# Mutational analysis of a nanobody against a Brumimicrobium oceani protein

The target is the secretion system C-terminal sorting domain-containing protein of Brumimicrobium oceani.

Target sequence: MNEDLQIKLIPNPNSGNFIFEINQANPKGSLYVYGVDGKLYYEQFVNQTQTRLDISLRNDLYLAVYKTHTEMQTTKLIIN

Starting nanobody, numbered sequentially along the chain: EVQLVESGGGLVQAGGSLRLSCVASGITLTTGMHAWYRQPPGNERDWVATIFDDDTLYADSVKGRFTVSRDNAKNTLYLQMNSLEPEDTATYYCWDLPHEIWGQGTLVTVSS

The predicted pose of the binder on its target:
Amino acid sequence: MNEDLQIKLIPNPNSGNFIFEINQANPKGSLYVYGVDGKLYYEQFVNQTQTRLDISLRNDLYLAVYKTHTEMQTTKLIIN
Amino acid sequence: EVQLVESGGGLVQAGGSLRLSCVASGITLTTGMHAWYRQPPGNERDWVATIFDDDTLYADSVKGRFTVSRDNAKNTLYLQMNSLEPEDTATYYCWDLPHEIWGQGTLVTVSS
Repeated sequence: MNEDLQIKLIPNPNSGNFIFEINQANPKGSLYVYGVDGKLYYEQFVNQTQTRLDISLRNDLYLAVYKTHTEMQTTKLIIN
Repeated sequence: EVQLVESGGGLVQAGGSLRLSCVASGITLTTGMHAWYRQPPGNERDWVATIFDDDTLYADSVKGRFTVSRDNAKNTLYLQMNSLEPEDTATYYCWDLPHEIWGQGTLVTVSS
């Protein structure tokens, strides 16, 4: 399917309730959510291609970072 | 290795302007979230401004006076600081959040 790690947040924007999707089989990594101020607001181990999340954060723009031992990918998370 | 190098700091009179630069090596600044922070003498490091793709965001204390931008061809992040006040005196740091990397800092001193 794809040669590069890709991540999606479904839907985005959202209310803090969304699906985190990873385009690779058997993911083993961690999702980090940072504010625009650089502060870490959420962290979760992720081992599924789709993970439902319900994060209680203020309406704002965040950076979602997915890291494995060897790879890293980022995307915006917009909570409104 | 991944490295961020800030420059452009110095002594400036209140009301003046400076442009800070942050040159990256080992990573590309074309995407992702990159930020400027500052640490006033004897105080904690404070967030100043962020660029995230096409979005720019600013702390209330600098909004309207500071502008963050980047030059992808030079792999460089800029902070244009106008209408400087003594309260802006600090060491300014460039931050690449996805890699959690700080630069060494560049000192800005604003005299009244």

All structures and binding effects described here, however plausible, are computed rather than measured.

## CDR3 and its neighbouring loops

When Leu97 to Val and Pro98 to Asp enter the binder, predicted affinity falls. In the starting design, these CDR3 residues lie against a largely nonpolar target surface: Leu97 on Tyr34, Gly38 and Leu63, and Pro98 on Leu63, Met72 and Thr74. The variant has no reliable modelled position, but a shorter side chain and a new charge could both suit this surface poorly.

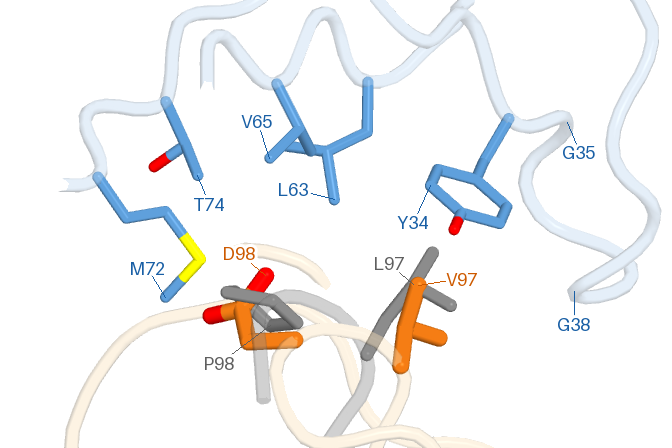
Binder mutations Leu97 to Val and Pro98 to Asp near target Tyr34, Leu63 and Met72, with old side chains gray, new ones orange and target residues blue. Here and below, any dashes link polar atoms that lie close in one sampled model; the text counts only contacts that most of the models share.

The combination of Asp53 to Ala, Asp55 to Asn and Leu97 to Trp is predicted to harm binding. It removes two CDR2 acids beside target Lys76, including the salt bridge from Asp55, and adds bulk to CDR3. Either change might be responsible, as the complex cannot be modelled with confidence.

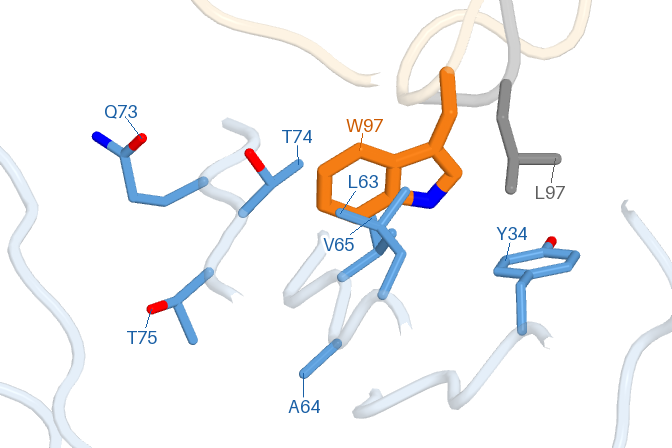
Binder Leu97 to Trp, laid onto the earlier design's pose, near target Tyr34, Leu63 and Val65.

A variant carrying Asp54 to Glu roughly matches the current lead in predicted binding. Neither acid at this CDR2 position makes steady contact with the target, although neighbouring Asp55 gains packing on target Leu61. The mutation is not retained.

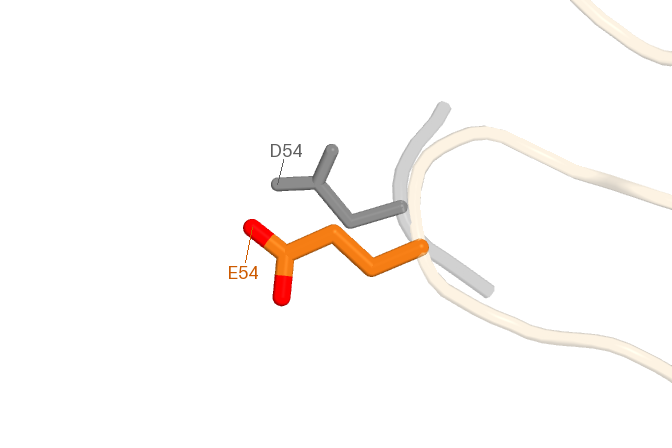
Binder Asp54 to Glu, with no target residue close enough to be drawn.

With Met33 to His, His99 to Leu and Glu100 to Leu, computed affinity drops. In the lead, Met33 of CDR1 covers target Val36 and Leu63, His99 touches target Met72, and Glu100 forms a hydrogen bond to target Tyr34 and a salt bridge with Lys67. Leucine can form neither bond, but the variant's placement is too uncertain to identify a cause.

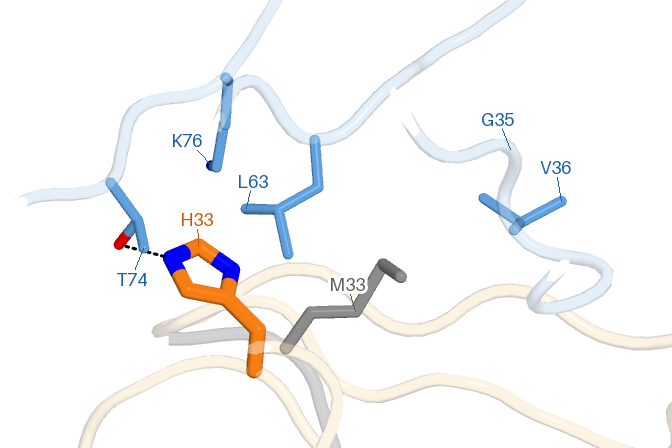
Binder Met33 to His near target Gly35, Val36 and Leu63.

## CDR2 and the target surface around Asp60 and Leu63

Leu57 to Arg, in CDR2, is predicted to benefit binding. Arginine preserves the leucine's packing on target Val36 and adds a salt bridge with target Asp60, which probably explains the gain: its long stem supplies nonpolar contact while its tip pairs with the acid. Elsewhere, binder Asp55 gains contact with target Leu61, and binder Glu100 loses its hydrogen bond to target Tyr34. This variant becomes the current lead.

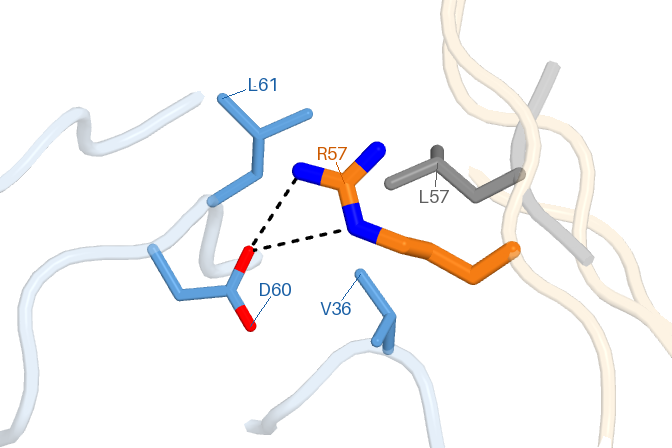
Binder Leu57 to Arg with target Val36, Asp60 and Leu61.

A variant bearing Asp53 to Ala, Arg57 to Val and His99 to Ala falls far below the current lead in predicted binding. No dependable complex emerges. The lost side chains had supplied salt bridges to target Lys76 and Asp60 and packing on Met72, so several losses may accumulate.

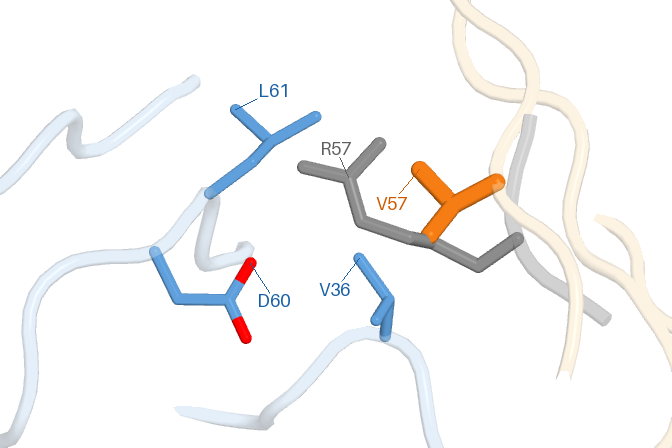
Binder Arg57 to Val near target Val36, Asp60 and Leu61.

When Met33 to Tyr, Phe52 to Ile and Leu97 to Tyr are introduced, predicted affinity declines. Tyr33 adds hydrogen bonds to the target backbone at Gly35, Val36 and Gly38, and Tyr97 also bonds to Gly38. However, Ile52 keeps only target Leu61 and Lys76, giving up Tyr62 and Leu63. Tyr97 also leaves Leu63, and binder Asp53 stops packing on Lys76. The new hydrogen bonds may not repay this lost packing.

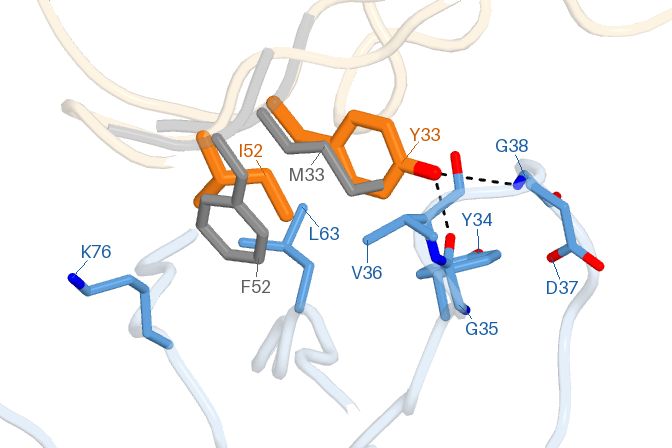
Binder Met33 to Tyr and Phe52 to Ile with target residues Tyr34 to Gly38, Leu63 and Lys76.

Pairing Phe52 to Trp with Pro98 to Thr is detrimental to modelled binding. Trp52 exchanges target Tyr62 for Thr75, while Thr98 retains target Met72 but loses Leu63 and Thr74. Poorer coverage by the polar threonine is one possible cause, and the larger ring at 52 is another.

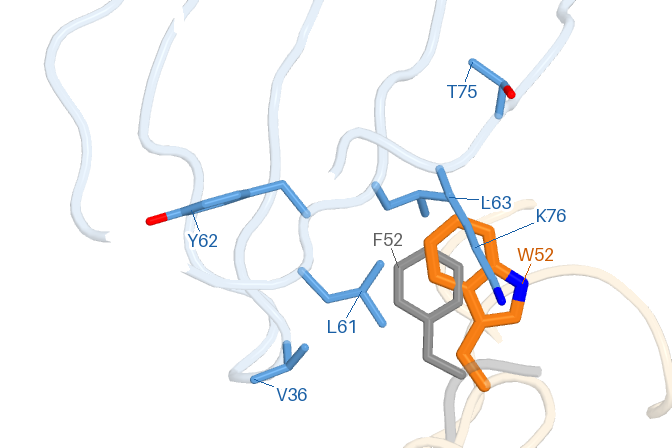
Binder Phe52 to Trp with target Leu61, Tyr62, Leu63, Thr75 and Lys76.

A variant with Asp54 to Glu and Pro98 to Ile is predicted to outperform the current lead, and replaces it. Glu54 still has no steady target contact and was neutral alone, making Ile98 the likelier contributor. Isoleucine plausibly suits target Met72 and Thr74, but it loses proline's contact with Leu63, so the contacts alone do not explain the gain.

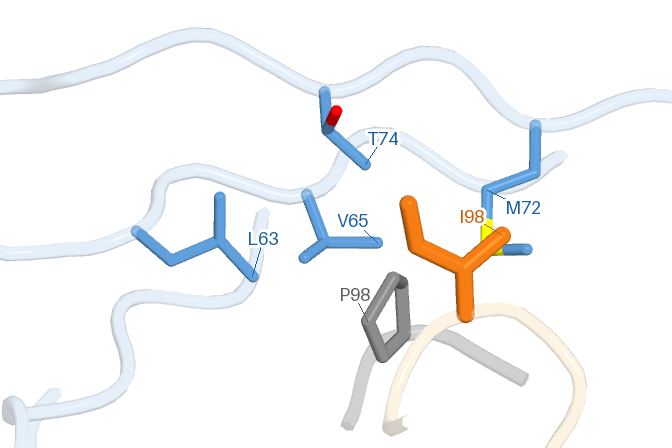
Binder Pro98 to Ile near target Leu63, Val65, Met72 and Thr74.

On introducing Arg57 to Tyr and Leu97 to Tyr, computed affinity falls sharply, and the binder has no credible placement. Tyrosine cannot reproduce the salt bridge from Arg57 to target Asp60, and a ring at 97 may fit poorly where leucine meets target Tyr34.

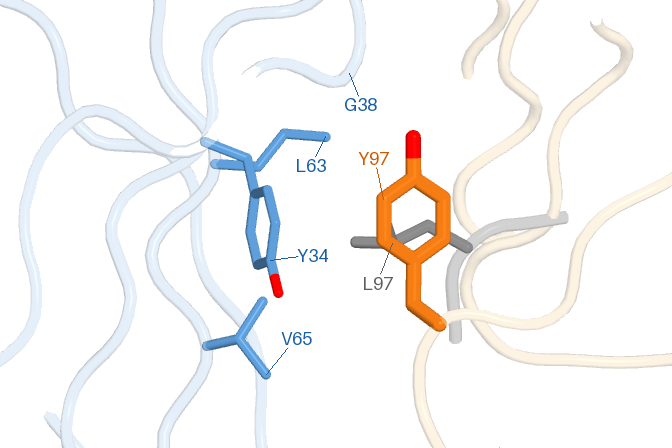
Binder Leu97 to Tyr near target Tyr34, Gly38, Leu63 and Val65.

## The region of target Lys76 and the flanking contacts

Asp53 to Glu together with Asp55 to Glu is unfavorable for predicted binding. Both aspartates form salt bridges with target Lys76. Glu53 keeps its bridge but loses its packing on the lysine, while Glu55 retains only packing on target Leu61. Charge is conserved, so the longer side chains presumably sit less well in this setting.

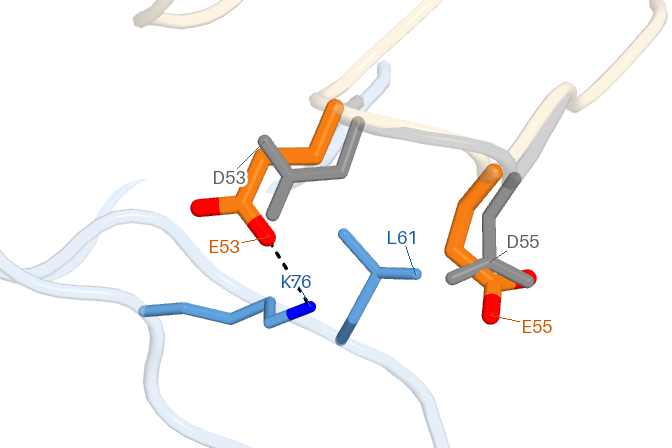
Binder Asp53 to Glu and Asp55 to Glu with target Leu61 and Lys76.

A variant combining Thr31 to Phe, Asp55 to Glu and Leu97 to Asn trails the current lead in modelled binding. Neither residue at CDR1 position 31 steadily engages the target, and Glu55 again lacks the bridge to target Lys76. Asn97 touches target Tyr34 and Leu63, although its amide may be a poor partner for them.

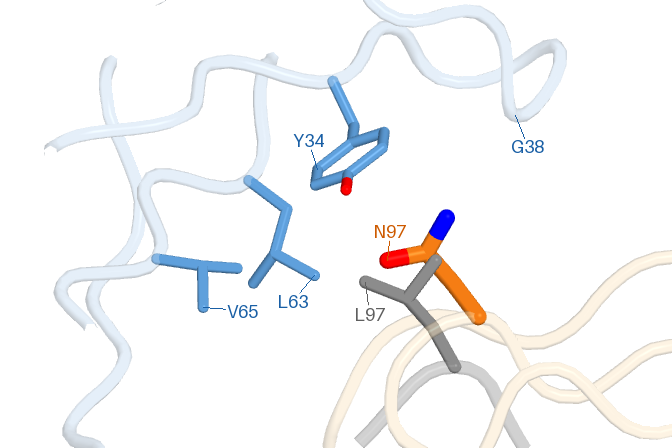
Binder Leu97 to Asn near target Tyr34, Gly38, Leu63 and Val65.

When the binder receives Asp53 to Glu and Leu97 to Asn, predicted affinity decreases. Glu53 preserves both packing and the salt bridge with target Lys76, whereas Asn97 trades target Tyr34 for Leu63. This points tentatively to position 97, where a nonpolar side chain seems preferable.

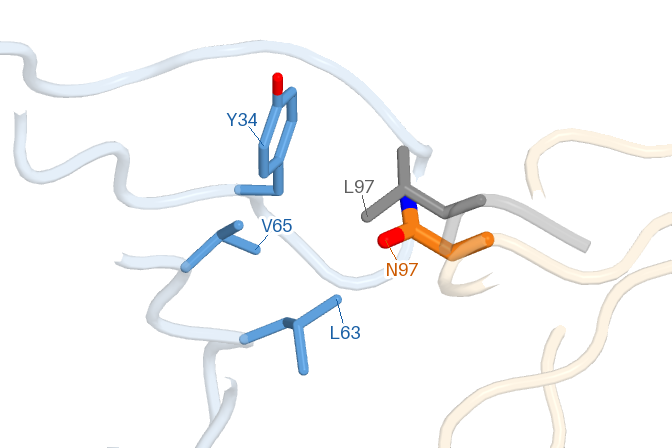
Binder Leu97 to Asn with target Tyr34, Leu63 and Val65.

Thr50 to Trp with Asp55 to Trp is predicted to be severely harmful. In the lead, Thr50 packs on target Val36 and hydrogen-bonds to its backbone, while Asp55 pairs with target Lys76. The variant yields no trustworthy complex, plausibly because two bulky rings displace these compact polar contacts.

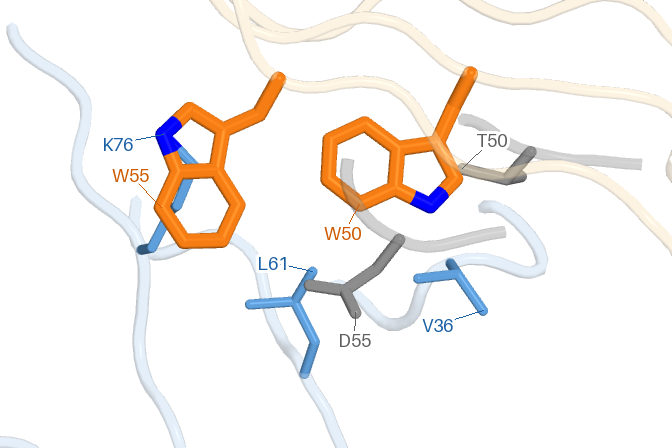
Binder Thr50 to Trp and Asp55 to Trp near target Val36, Leu61 and Lys76.

A variant carrying Phe52 to Ile, Asp53 to Glu and Asp55 to Glu far surpasses the current lead in predicted binding, and becomes the new lead. Ile52 packs on target Leu61, Leu63 and Lys76, releasing Tyr62. Glu53 exchanges its salt bridge for a hydrogen bond to the Lys76 backbone, while Glu54 and Glu55 both pair with that lysine's charge, and Glu55 reaches target Ile78. Binder Gly32 gains a backbone hydrogen bond to target Thr74, and binder Trp95 meets target Gly38, although binder Glu100 loses its bridge to target Lys67.

The same two glutamates lowered predicted binding when Phe52 was present, so Ile52 makes the difference in this background. Its smaller side chain may let the loop settle where the longer acids fit.

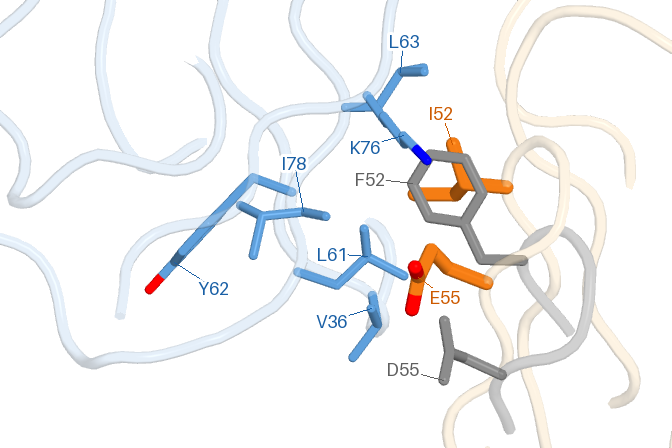
Binder Phe52 to Ile and Asp55 to Glu with target Leu61, Leu63, Lys76 and Ile78.

With Met33 to Gln, Glu55 to Met and Trp95 to Thr, modelled affinity drops steeply. Gln33 hydrogen-bonds to target Thr74 but abandons Gly35 and Val36. Met55 preserves packing without the salt bridge to target Lys76, and Thr95 loses target Gly38. Binder Glu53 gains a bridge to the lysine, but the Gly32 hydrogen bond and Leu97 packing disappear, suggesting a broadly loosened interface.

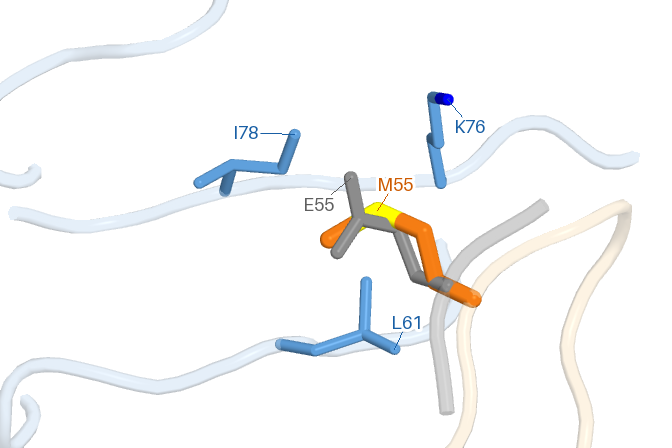
Binder Glu55 to Met with target Leu61, Lys76 and Ile78.

The set of Glu53 to Asn, Glu55 to Tyr and Ile98 to Leu is strongly detrimental to predicted binding. Leu98 keeps isoleucine's contacts with target Val65, Met72 and Thr74. In contrast, Asn53 loses steady target contact, Tyr55 packs without a salt bridge, binder Ile52 and Glu54 disengage from target Lys76, and the Gly32 hydrogen bond is lost. Disruption around the lysine is the likelier cause.

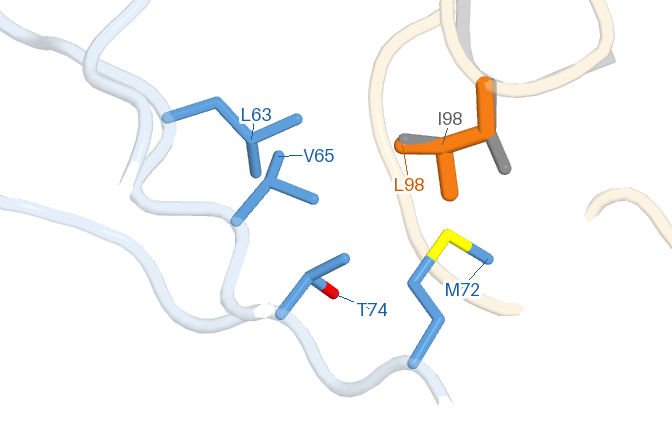
Binder Ile98 to Leu with target Leu63, Val65, Met72 and Thr74.

## What the target favors

The best design carries Phe52 to Ile, Asp53 to Glu, Asp54 to Glu, Asp55 to Glu, Leu57 to Arg and Pro98 to Ile. It is predicted to bind far better than the starting nanobody, with a confidently modelled interface.

Final sequence: EVQLVESGGGLVQAGGSLRLSCVASGITLTTGMHAWYRQPPGNERDWVATIIEEETRYADSVKGRFTVSRDNAKNTLYLQMNSLEPEDTATYYCWDLIHEIWGQGTLVTVSS

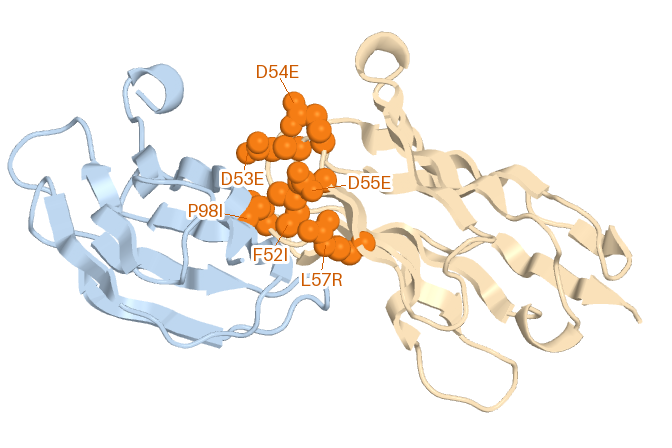
The whole final complex, with the target pale blue, the binder pale orange and side chains that differ from the start as orange spheres.

The predictions favor complementary charges in CDR2: glutamates at binder positions 53 to 55 around target Lys76, provided Ile52 accompanies them, and Arg57 opposite target Asp60. They also favor moderately sized nonpolar side chains, with binder Met33 on target Val36 and Leu63, Leu97 on Tyr34, and Ile98 on Val65, Met72 and Thr74. Binder Tyr37, Trp47 and Thr50 hydrogen-bond to the target backbone at Val36 and Asp37, while Trp95 rests on Gly38, and these contacts appear worth preserving.

The predictions disfavor neutralizing binder positions 53, 55 or 57, placing polar residues at 33, 97 or 98, and introducing large aromatics at 50 or 97. These cautions come from combined mutations and so are tentative for any single position, since a side chain's predicted value can depend on its neighbours.